# Substitutions in a minibinder against flagellar FliJ

The target was the flagellar FliJ protein of Mycoplasma todarodis.

Target sequence: MKNKANQKTMTIRRVKKLIKEKNKMNSEIIEIENKNRIASEKMELLISLRETISDELSNNMYKNTHKITKKLNVKQSKNEHAIYNTQKLIADNKNKIENKKIIIKRMETSIKQLDRELLKQWEVKKYKIANEQTIELILN

Starting binder sequence: MSDDDDDDDDLAARIRRLRERKARAAARYRRLLRRGRAGDVADSEIDAAMEDLDEVRDEIVDL

The two are predicted to dock like this:
């Protein structure tokens, strides 16, 4: 009797811990998604700037001297470096998001299994998650 | 937290302003360059527009 009640309590704690960890990880994904949205806006500017630099180099710009051409080539090189770094940041962040989604799926599977154990062994009906911050267990 | 959200909003606003500045500076430079080929505008005006465009470019690259 006492050991069974302790196992029920520990199982409920495991579920609450998993839900808390899942909610934290979902918040981390949202933060990374926001950073990628902003990085994508920066990428649009860098691509537009690349086109403008290329047009100036190609169209025999006013005062197209060796000095001006070298200056524009340096700006083009800096712009390509910024594009590469921004692309890499976006890709790395997408990989982080996908890895976190895999972990969340594992947490969800574990929560479902523990919910079934609570129902079968201790007649814990189900718990209600209001806005993912509240866990409520309802006993029959 | 809210500090991180404020930083992201500030950066997004700066990107929007830079997009507008870049569009205006590029359009002005192209227009003056065209008129300069026709002899309708002083070289100093074209030089000033080029410097303005370069300043915007440097800010975008450093963003």
């Amino acid at each position: 009797m006492k050991n069974k009640a302790n196992q029920k309590t520990m199982t409920i704690r495991r579920v609450k811990k998993l839900i808390k960890e899942k909610n934290k990880m979902n918040s981390e994904i949202i933060e990374i998604e926001n950073k990628n949205r902003i990085a994508s806006e920066k990428m649009e500017l860098l691509i537009s700037l690349r086109e403008t630099i290329s047009d100036e180099l190609s169209n025999n710009m006013y005062k197209n001297t060796h000095k001006i051409t070298k200056k524009l080539n340096v700006k083009q090189s800096k712009n390509e470096h910024a594009i590469y770094n921004t692309q890499k940041l976006i890709a790395d962040n997408k990989n982080k998001i996908e890895n976190k989604k895999i972990i969340i799926k594992r947490m969800e599977t574990s929560i479902k299994q523990l919910d079934r154990e609570l129902l079968k062994q201790w007649e814990v009906k189900k718990y209600k998650i209001a806005n993912e911050q509240t866990i409520e267990l309802i006993l029959n | 937290m809210s500090d991180d959200d404020d930083d992201d909003d500030d950066l997004a606003a700066r990107i929007r302003r830079l997009r507008e500045r870049k569009a205006r500076a590029a359009a002005r430079y192209r227009r003056l360059l065209r008129r300069g080929r026709a002899g309708d505008v002083a070289d100093s005006e074209i030089d000033a527009a080029m410097e303005d465009l370069d300043e915007v470019r440097d800010e975008i690259v450093d963003l």

Nothing here was measured: all structures and outcomes were computed predictions.

## L33A

With L33A in place, the binder was predicted to match the starting design, which remained the running best. Leu33, in the binder's first helix, had made no steady target contact. Alanine there packed against target Tyr62, and binder Arg30 and Arg37 reached target Met61, without net benefit.

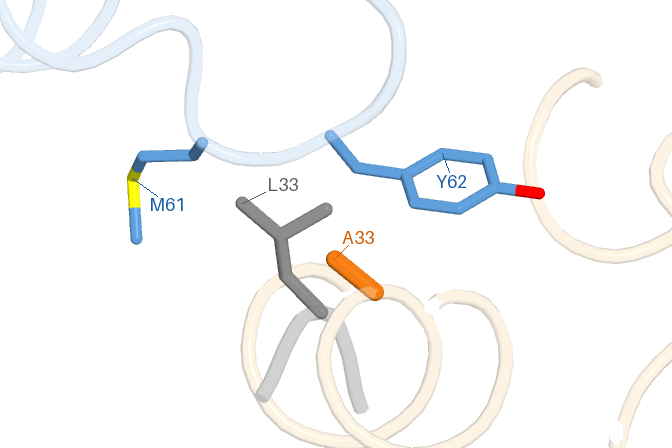
L33A near target Met61 and Tyr62, with the old side chain gray, the new one orange and target residues blue. Dashes in these pictures mark polar contacts in a single prediction; the text counts only contacts that most of the models share.

## D54P+I60V

Predicted binding deteriorated sharply with D54P+I60V. In the binder's second helix, Asp54 had rested against target Lys75, and Ile60 against target Leu45, Leu46 and Leu49. The design could not be placed reliably on the target. Proline may have disrupted the helix, or the shorter valine covered the leucines less well.

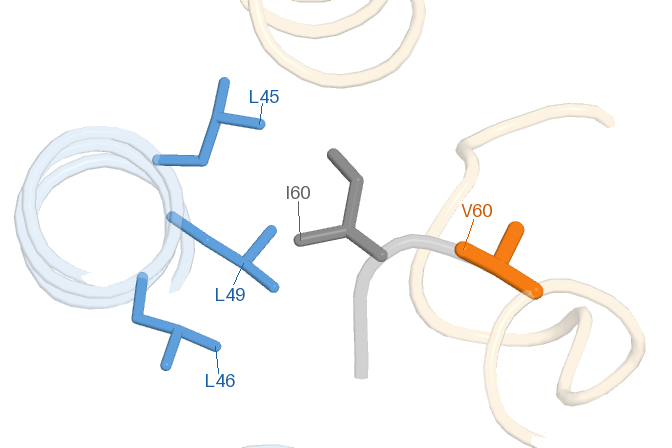
I60V laid onto the earlier design's pose, beside target Leu45, Leu46 and Leu49.

## I15K+V61L

I15K+V61L was modelled as a probable severe impairment. Ile15, in the binder's first helix, had touched target Ile38 and Glu41, while Val61, in the second, met target Lys78. No dependable pose emerged. A charge beside nonpolar Ile38 may have been costly, although leucine's different shape could also have contributed.

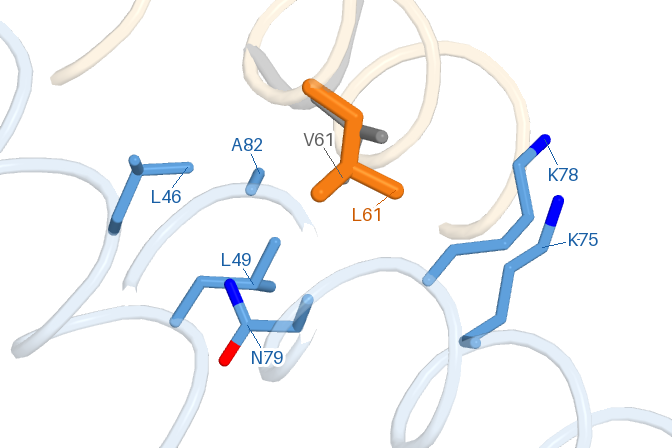
V61L among target Leu46, Leu49, Lys78 and Asn79.

## D47I+L63Y

In the predictions, D47I+L63Y seemed unfavorable to binding. Binder Asp47, in the second helix, had no steady partner, but terminal Leu63 had both packed against target Lys42 and formed a backbone hydrogen bond with it. The new placement was uncertain, and neither substitution could be singled out.

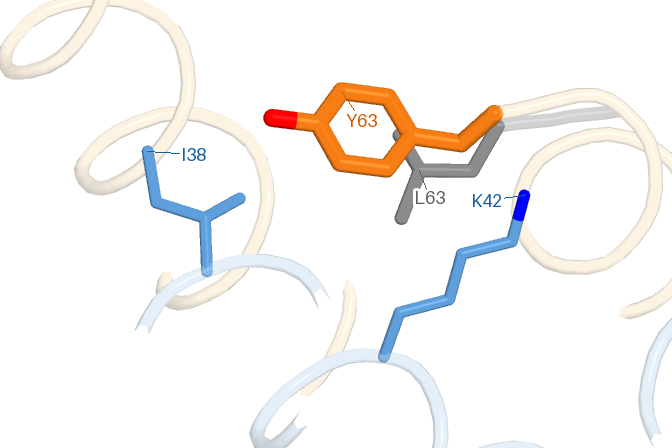
L63Y beside target Ile38 and Lys42.

## R57N+D58Y

By the model's reckoning, R57N+D58Y gave a weaker binder than the running best. Of these second-helix neighbors, only Arg57 had steady contacts, lying against target Leu49 and forming a salt bridge with target Glu56. Short, neutral asparagine probably could not replace it, though no reliable pose was available to confirm this.

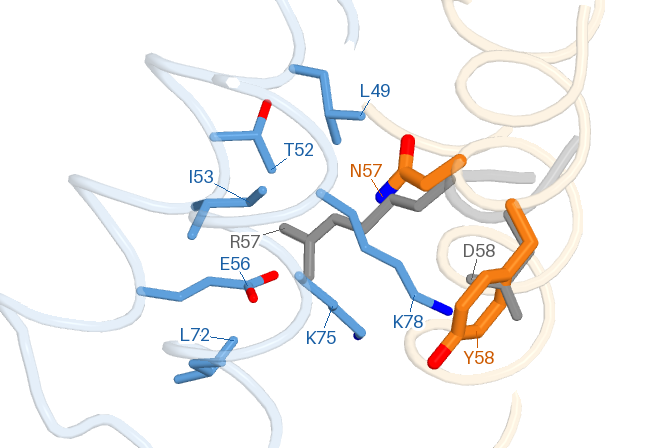
R57N+D58Y near target Leu49, Glu56, Lys75 and Lys78.

## D47L

With D47L alone, the modelled binder appeared to underperform the running best. Its placement became uncertain even though Asp47 had held no steady target contact, so the contacts did not explain the loss.

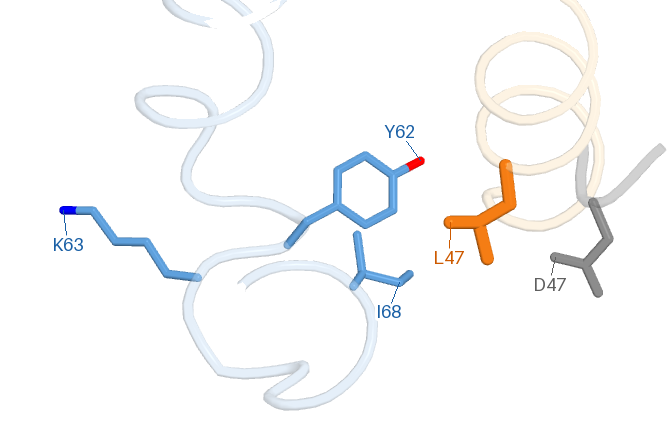
D47L near target Tyr62, Lys63 and Ile68.

## I15Y+L33F

For I15Y+L33F, the computed result was a steep decline in binding. Both first-helix positions received aromatic rings, and no trustworthy pose resulted. Ile15's site against target Ile38 and Glu41 may have suited a compact aliphatic group better than tyrosine or lysine, but neither replacement was tested alone.

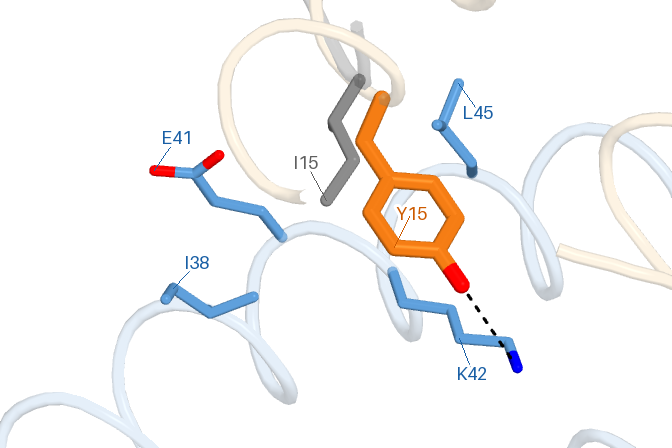
I15Y among target Ile38, Glu41, Lys42 and Leu45.

## L11F+L53A

L11F+L53A amounted to a probable large impairment of predicted binding. First-helix Leu11 had packed against target Ile38, while second-helix Leu53 only grazed target Glu56. With the new pose unresolved, crowding by phenylalanine and lost support between the binder's helices were both possible. The starting design remained the running best.

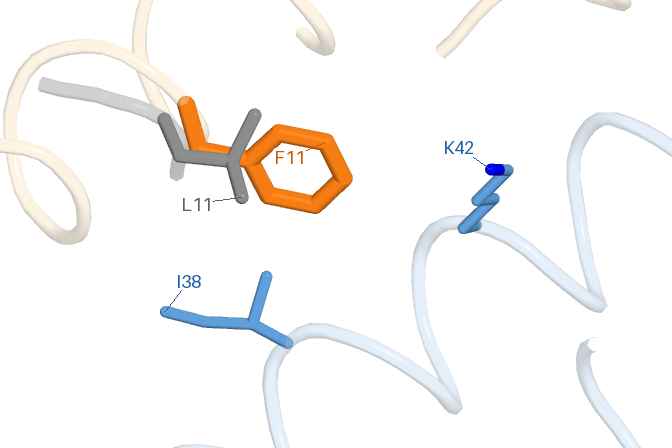
L11F beside target Ile38 and Lys42.

## A12F+R37E

Placed in the running best, A12F+R37E seemed highly favorable to predicted binding. In the binder's first helix, Ala12 had lacked a steady contact, whereas Phe12 spread over target Arg37, Ile38 and Glu41. The binder's own Arg37 had only brushed target Asn59; glutamate there formed a salt bridge with target Lys63.

Binder Tyr29 also moved from target Glu56 to Tyr62, and binder Arg30 settled against target Met61 and Tyr62. Added nonpolar burial and complementary charge could each have helped. Both substitutions were carried forward.

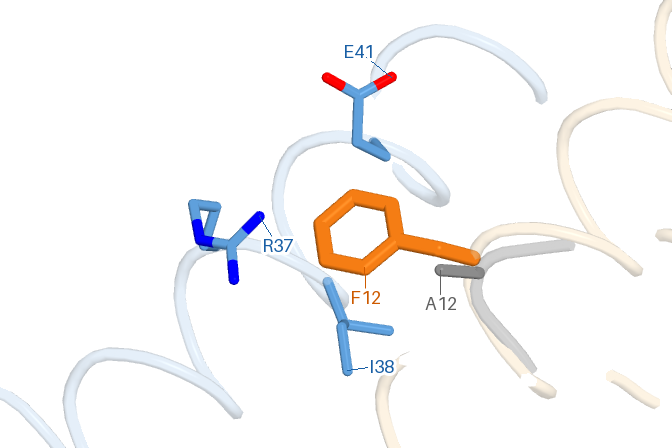
A12F beside target Arg37, Ile38 and Glu41.

## V61I

The model rated V61I a stronger binder than the running best. Near the end of the second helix, isoleucine kept valine's contact with target Lys78 and added Leu49 and Asn79, while binder Ile15 gained target Lys42. The extra carbon probably filled spare room while preserving valine's branching near the backbone. V61I was retained.

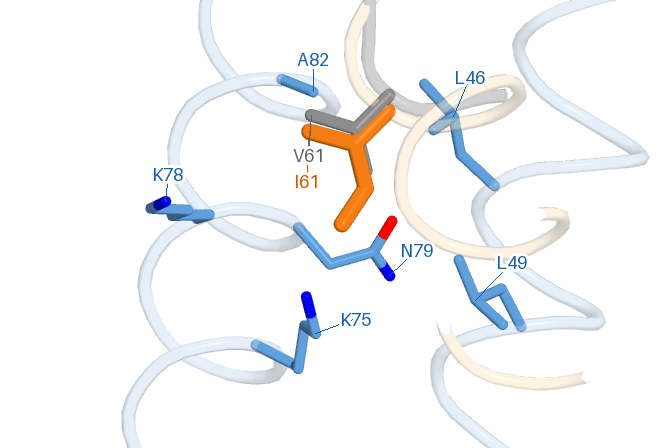
V61I among target Leu49, Lys75, Lys78 and Asn79.

## D5E+R57F

With D5E+R57F in place, the binder was predicted to fall short of the running best. Position 5, in the binder's opening loop, stayed unengaged. Phe57 packed against target Leu49, Thr52, Ile53, Leu72 and Lys75 but gave up the salt bridge to Glu56, and binder Tyr29 and Arg30 left target Tyr62. Broader packing apparently did not repay those losses.

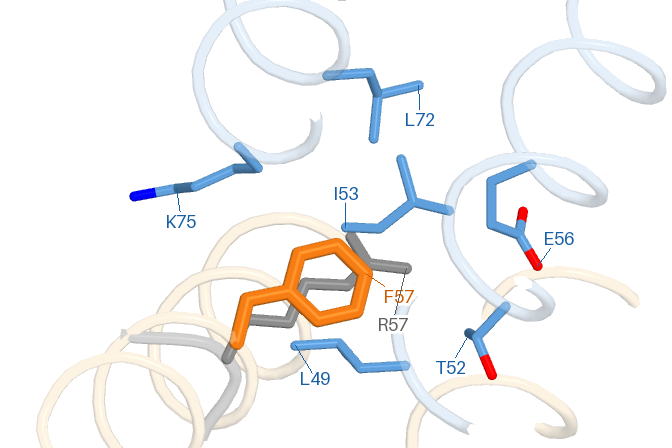
R57F among target Leu49, Ile53, Glu56 and Leu72.

## K22E+M50F

Computed binding improved with K22E+M50F. In the second helix, Met50 had touched only target Ile68, whereas Phe50 also reached Lys71 and Leu72. In the first, Glu22 kept lysine's contact with target Leu49 but lost those with Thr52 and Ser48, including a hydrogen bond to the serine. Binder Asp54 switched its salt bridge from target Lys71 to Lys75.

The ring's wider coverage was a plausible cause, but so was added negative charge facing a lysine-rich target. Both substitutions joined the running best.

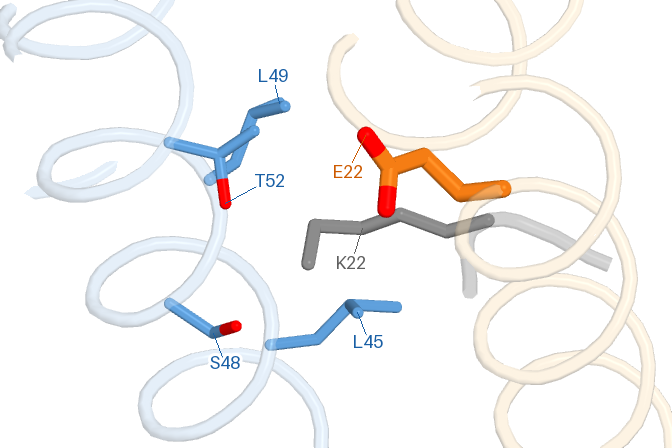
K22E near target Ser48, Leu49 and Thr52.

## D43Q

D43Q was a probable wash in the predictions and was not kept. Neither aspartate nor glutamine at this second-helix position made steady contact with the target.

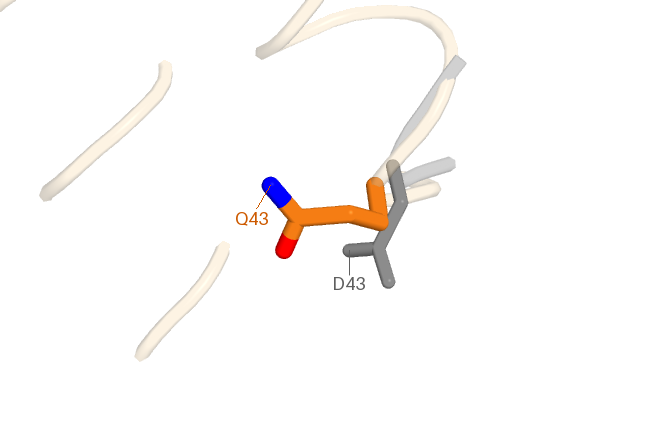
D43Q, with no target residue close enough to draw.

## L63Q

L63Q seemed inconsequential for modelled binding and was left out. By this stage the binder's last residue only skimmed target Lys42, and glutamine did the same.

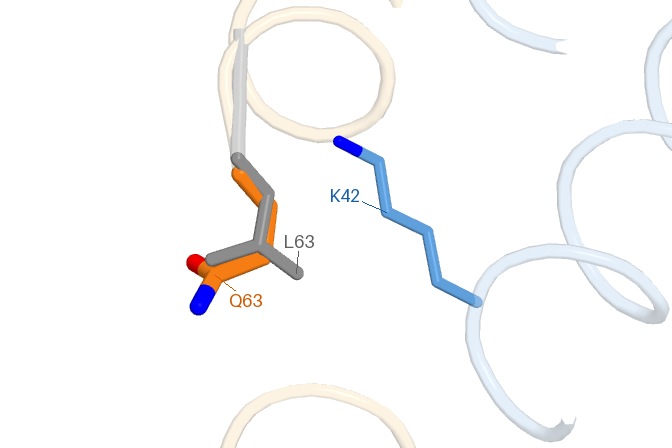
L63Q beside target Lys42.

## D8P+D58S

By the model's estimate, D8P+D58S bound about as well as the running best, which stayed unchanged. Pro8 preserved the contact with target Ile38, probably because helices tolerate proline near their start. In the second helix, Ser58 replaced a salt bridge to target Lys75 with a hydrogen bond.

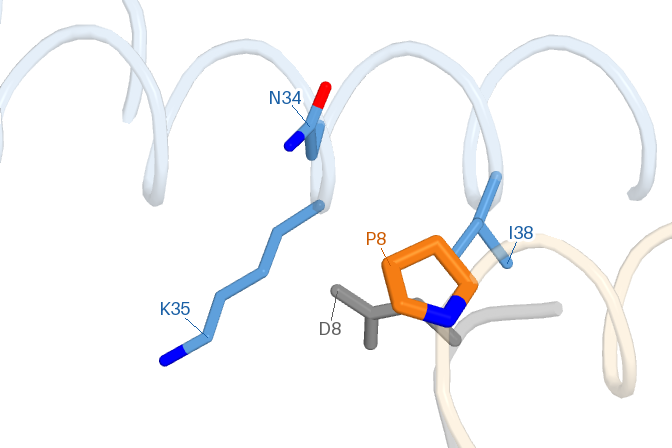
D8P near target Asn34, Lys35 and Ile38.

## E37Q+R57I

With E37Q+R57I, the binder was predicted to trail the running best by a wide margin. Neutral Gln37 lost the salt bridge to target Lys63, and Ile57 lost that to target Glu56 while adding contact with Ile53. Binder Arg30 took over Glu56, but both it and Tyr29 left target Tyr62. This suggested that the original charge pairs helped align the helices, although their separate contributions were unknown.

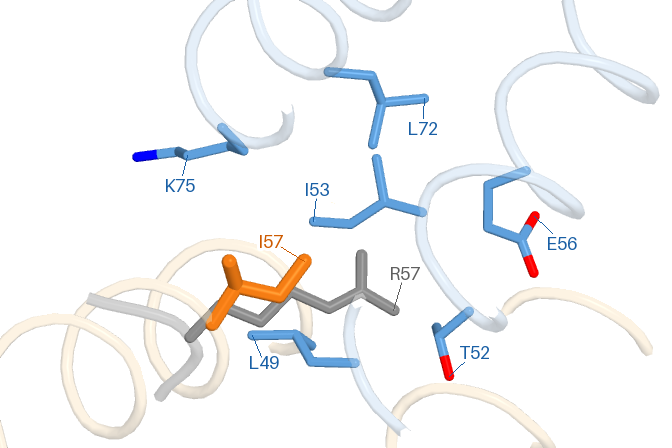
R57I among target Leu49, Ile53, Glu56 and Lys75.

## E51D

Predicted binding held steady with E51D, which was not adopted. The shorter acid in the second helix kept the salt bridge to target Lys71, suggesting that the flexible lysine accommodated either length.

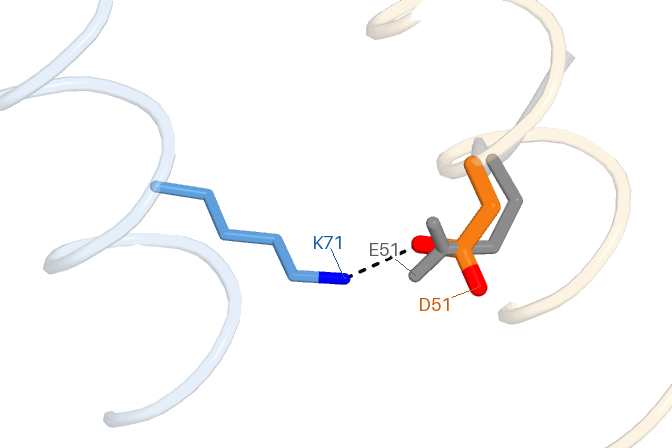
E51D beside target Lys71.

## L33A+E51D

L33A+E51D was computed to be a probable tie, and the running best stood. Ala33 touched target Tyr62, as Leu33 by then did, and Asp51 still paired with target Lys71. Binder Tyr29 gained a hydrogen bond to target Asn64 and contact with Ile68, and binder Glu37 reached target Tyr62, yet these additions brought no evident benefit.

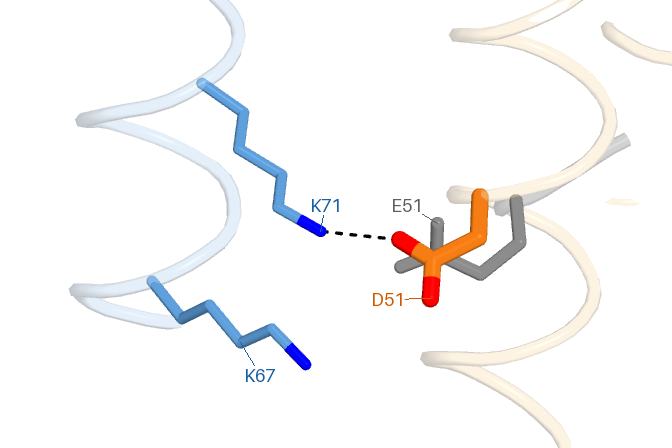
E51D near target Lys67 and Lys71.

## The final design and the target's preferences

The best design combined A12F+K22E+R37E+M50F+V61I. It was predicted to bind far better than the start, with a confidently modelled interface.

Final binder sequence: MSDDDDDDDDLFARIRRLREREARAAARYRRLLRRGEAGDVADSEIDAAFEDLDEVRDEIIDL

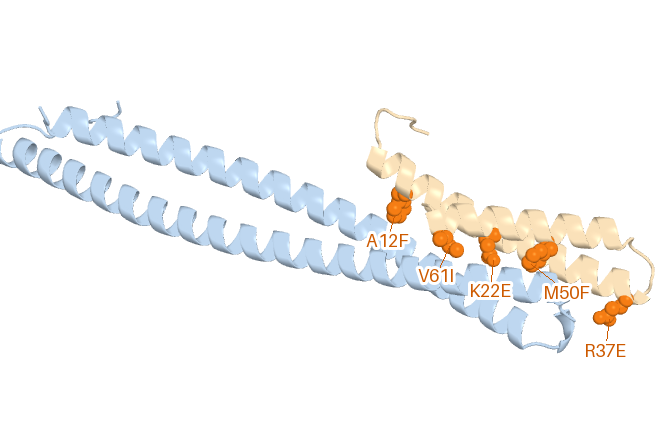
The final complex, with the target pale blue, the binder pale orange and side chains that differ from the start as orange spheres.

The predictions favored nonpolar binder side chains at three target patches: Leu11, Phe12 and Ile15 around target Ile38 and Glu41; Phe50 against target Ile68 and Leu72; and Ile60 and Ile61 along target Leu45 and Leu49. Of the retained substitutions, only V61I showed its benefit in isolation.

They also favored complementary charges: binder Arg19 and Arg57 opposite target Glu41 and Glu56, and binder acids at 37, 51 and 54 opposite target Lys63, Lys71 and Lys75. Binder Tyr29 and Arg30 rested on target Tyr62. Binder positions 8, 33, 43, 51, 58 and 63 each tolerated at least one replacement.

The predictions disfavored a nonpolar replacement for binder Asp47. On the less direct evidence of paired substitutions, they also argued against removing Arg57, placing proline within the second helix, putting an aromatic ring at 11 or 15, or introducing lysine at 15.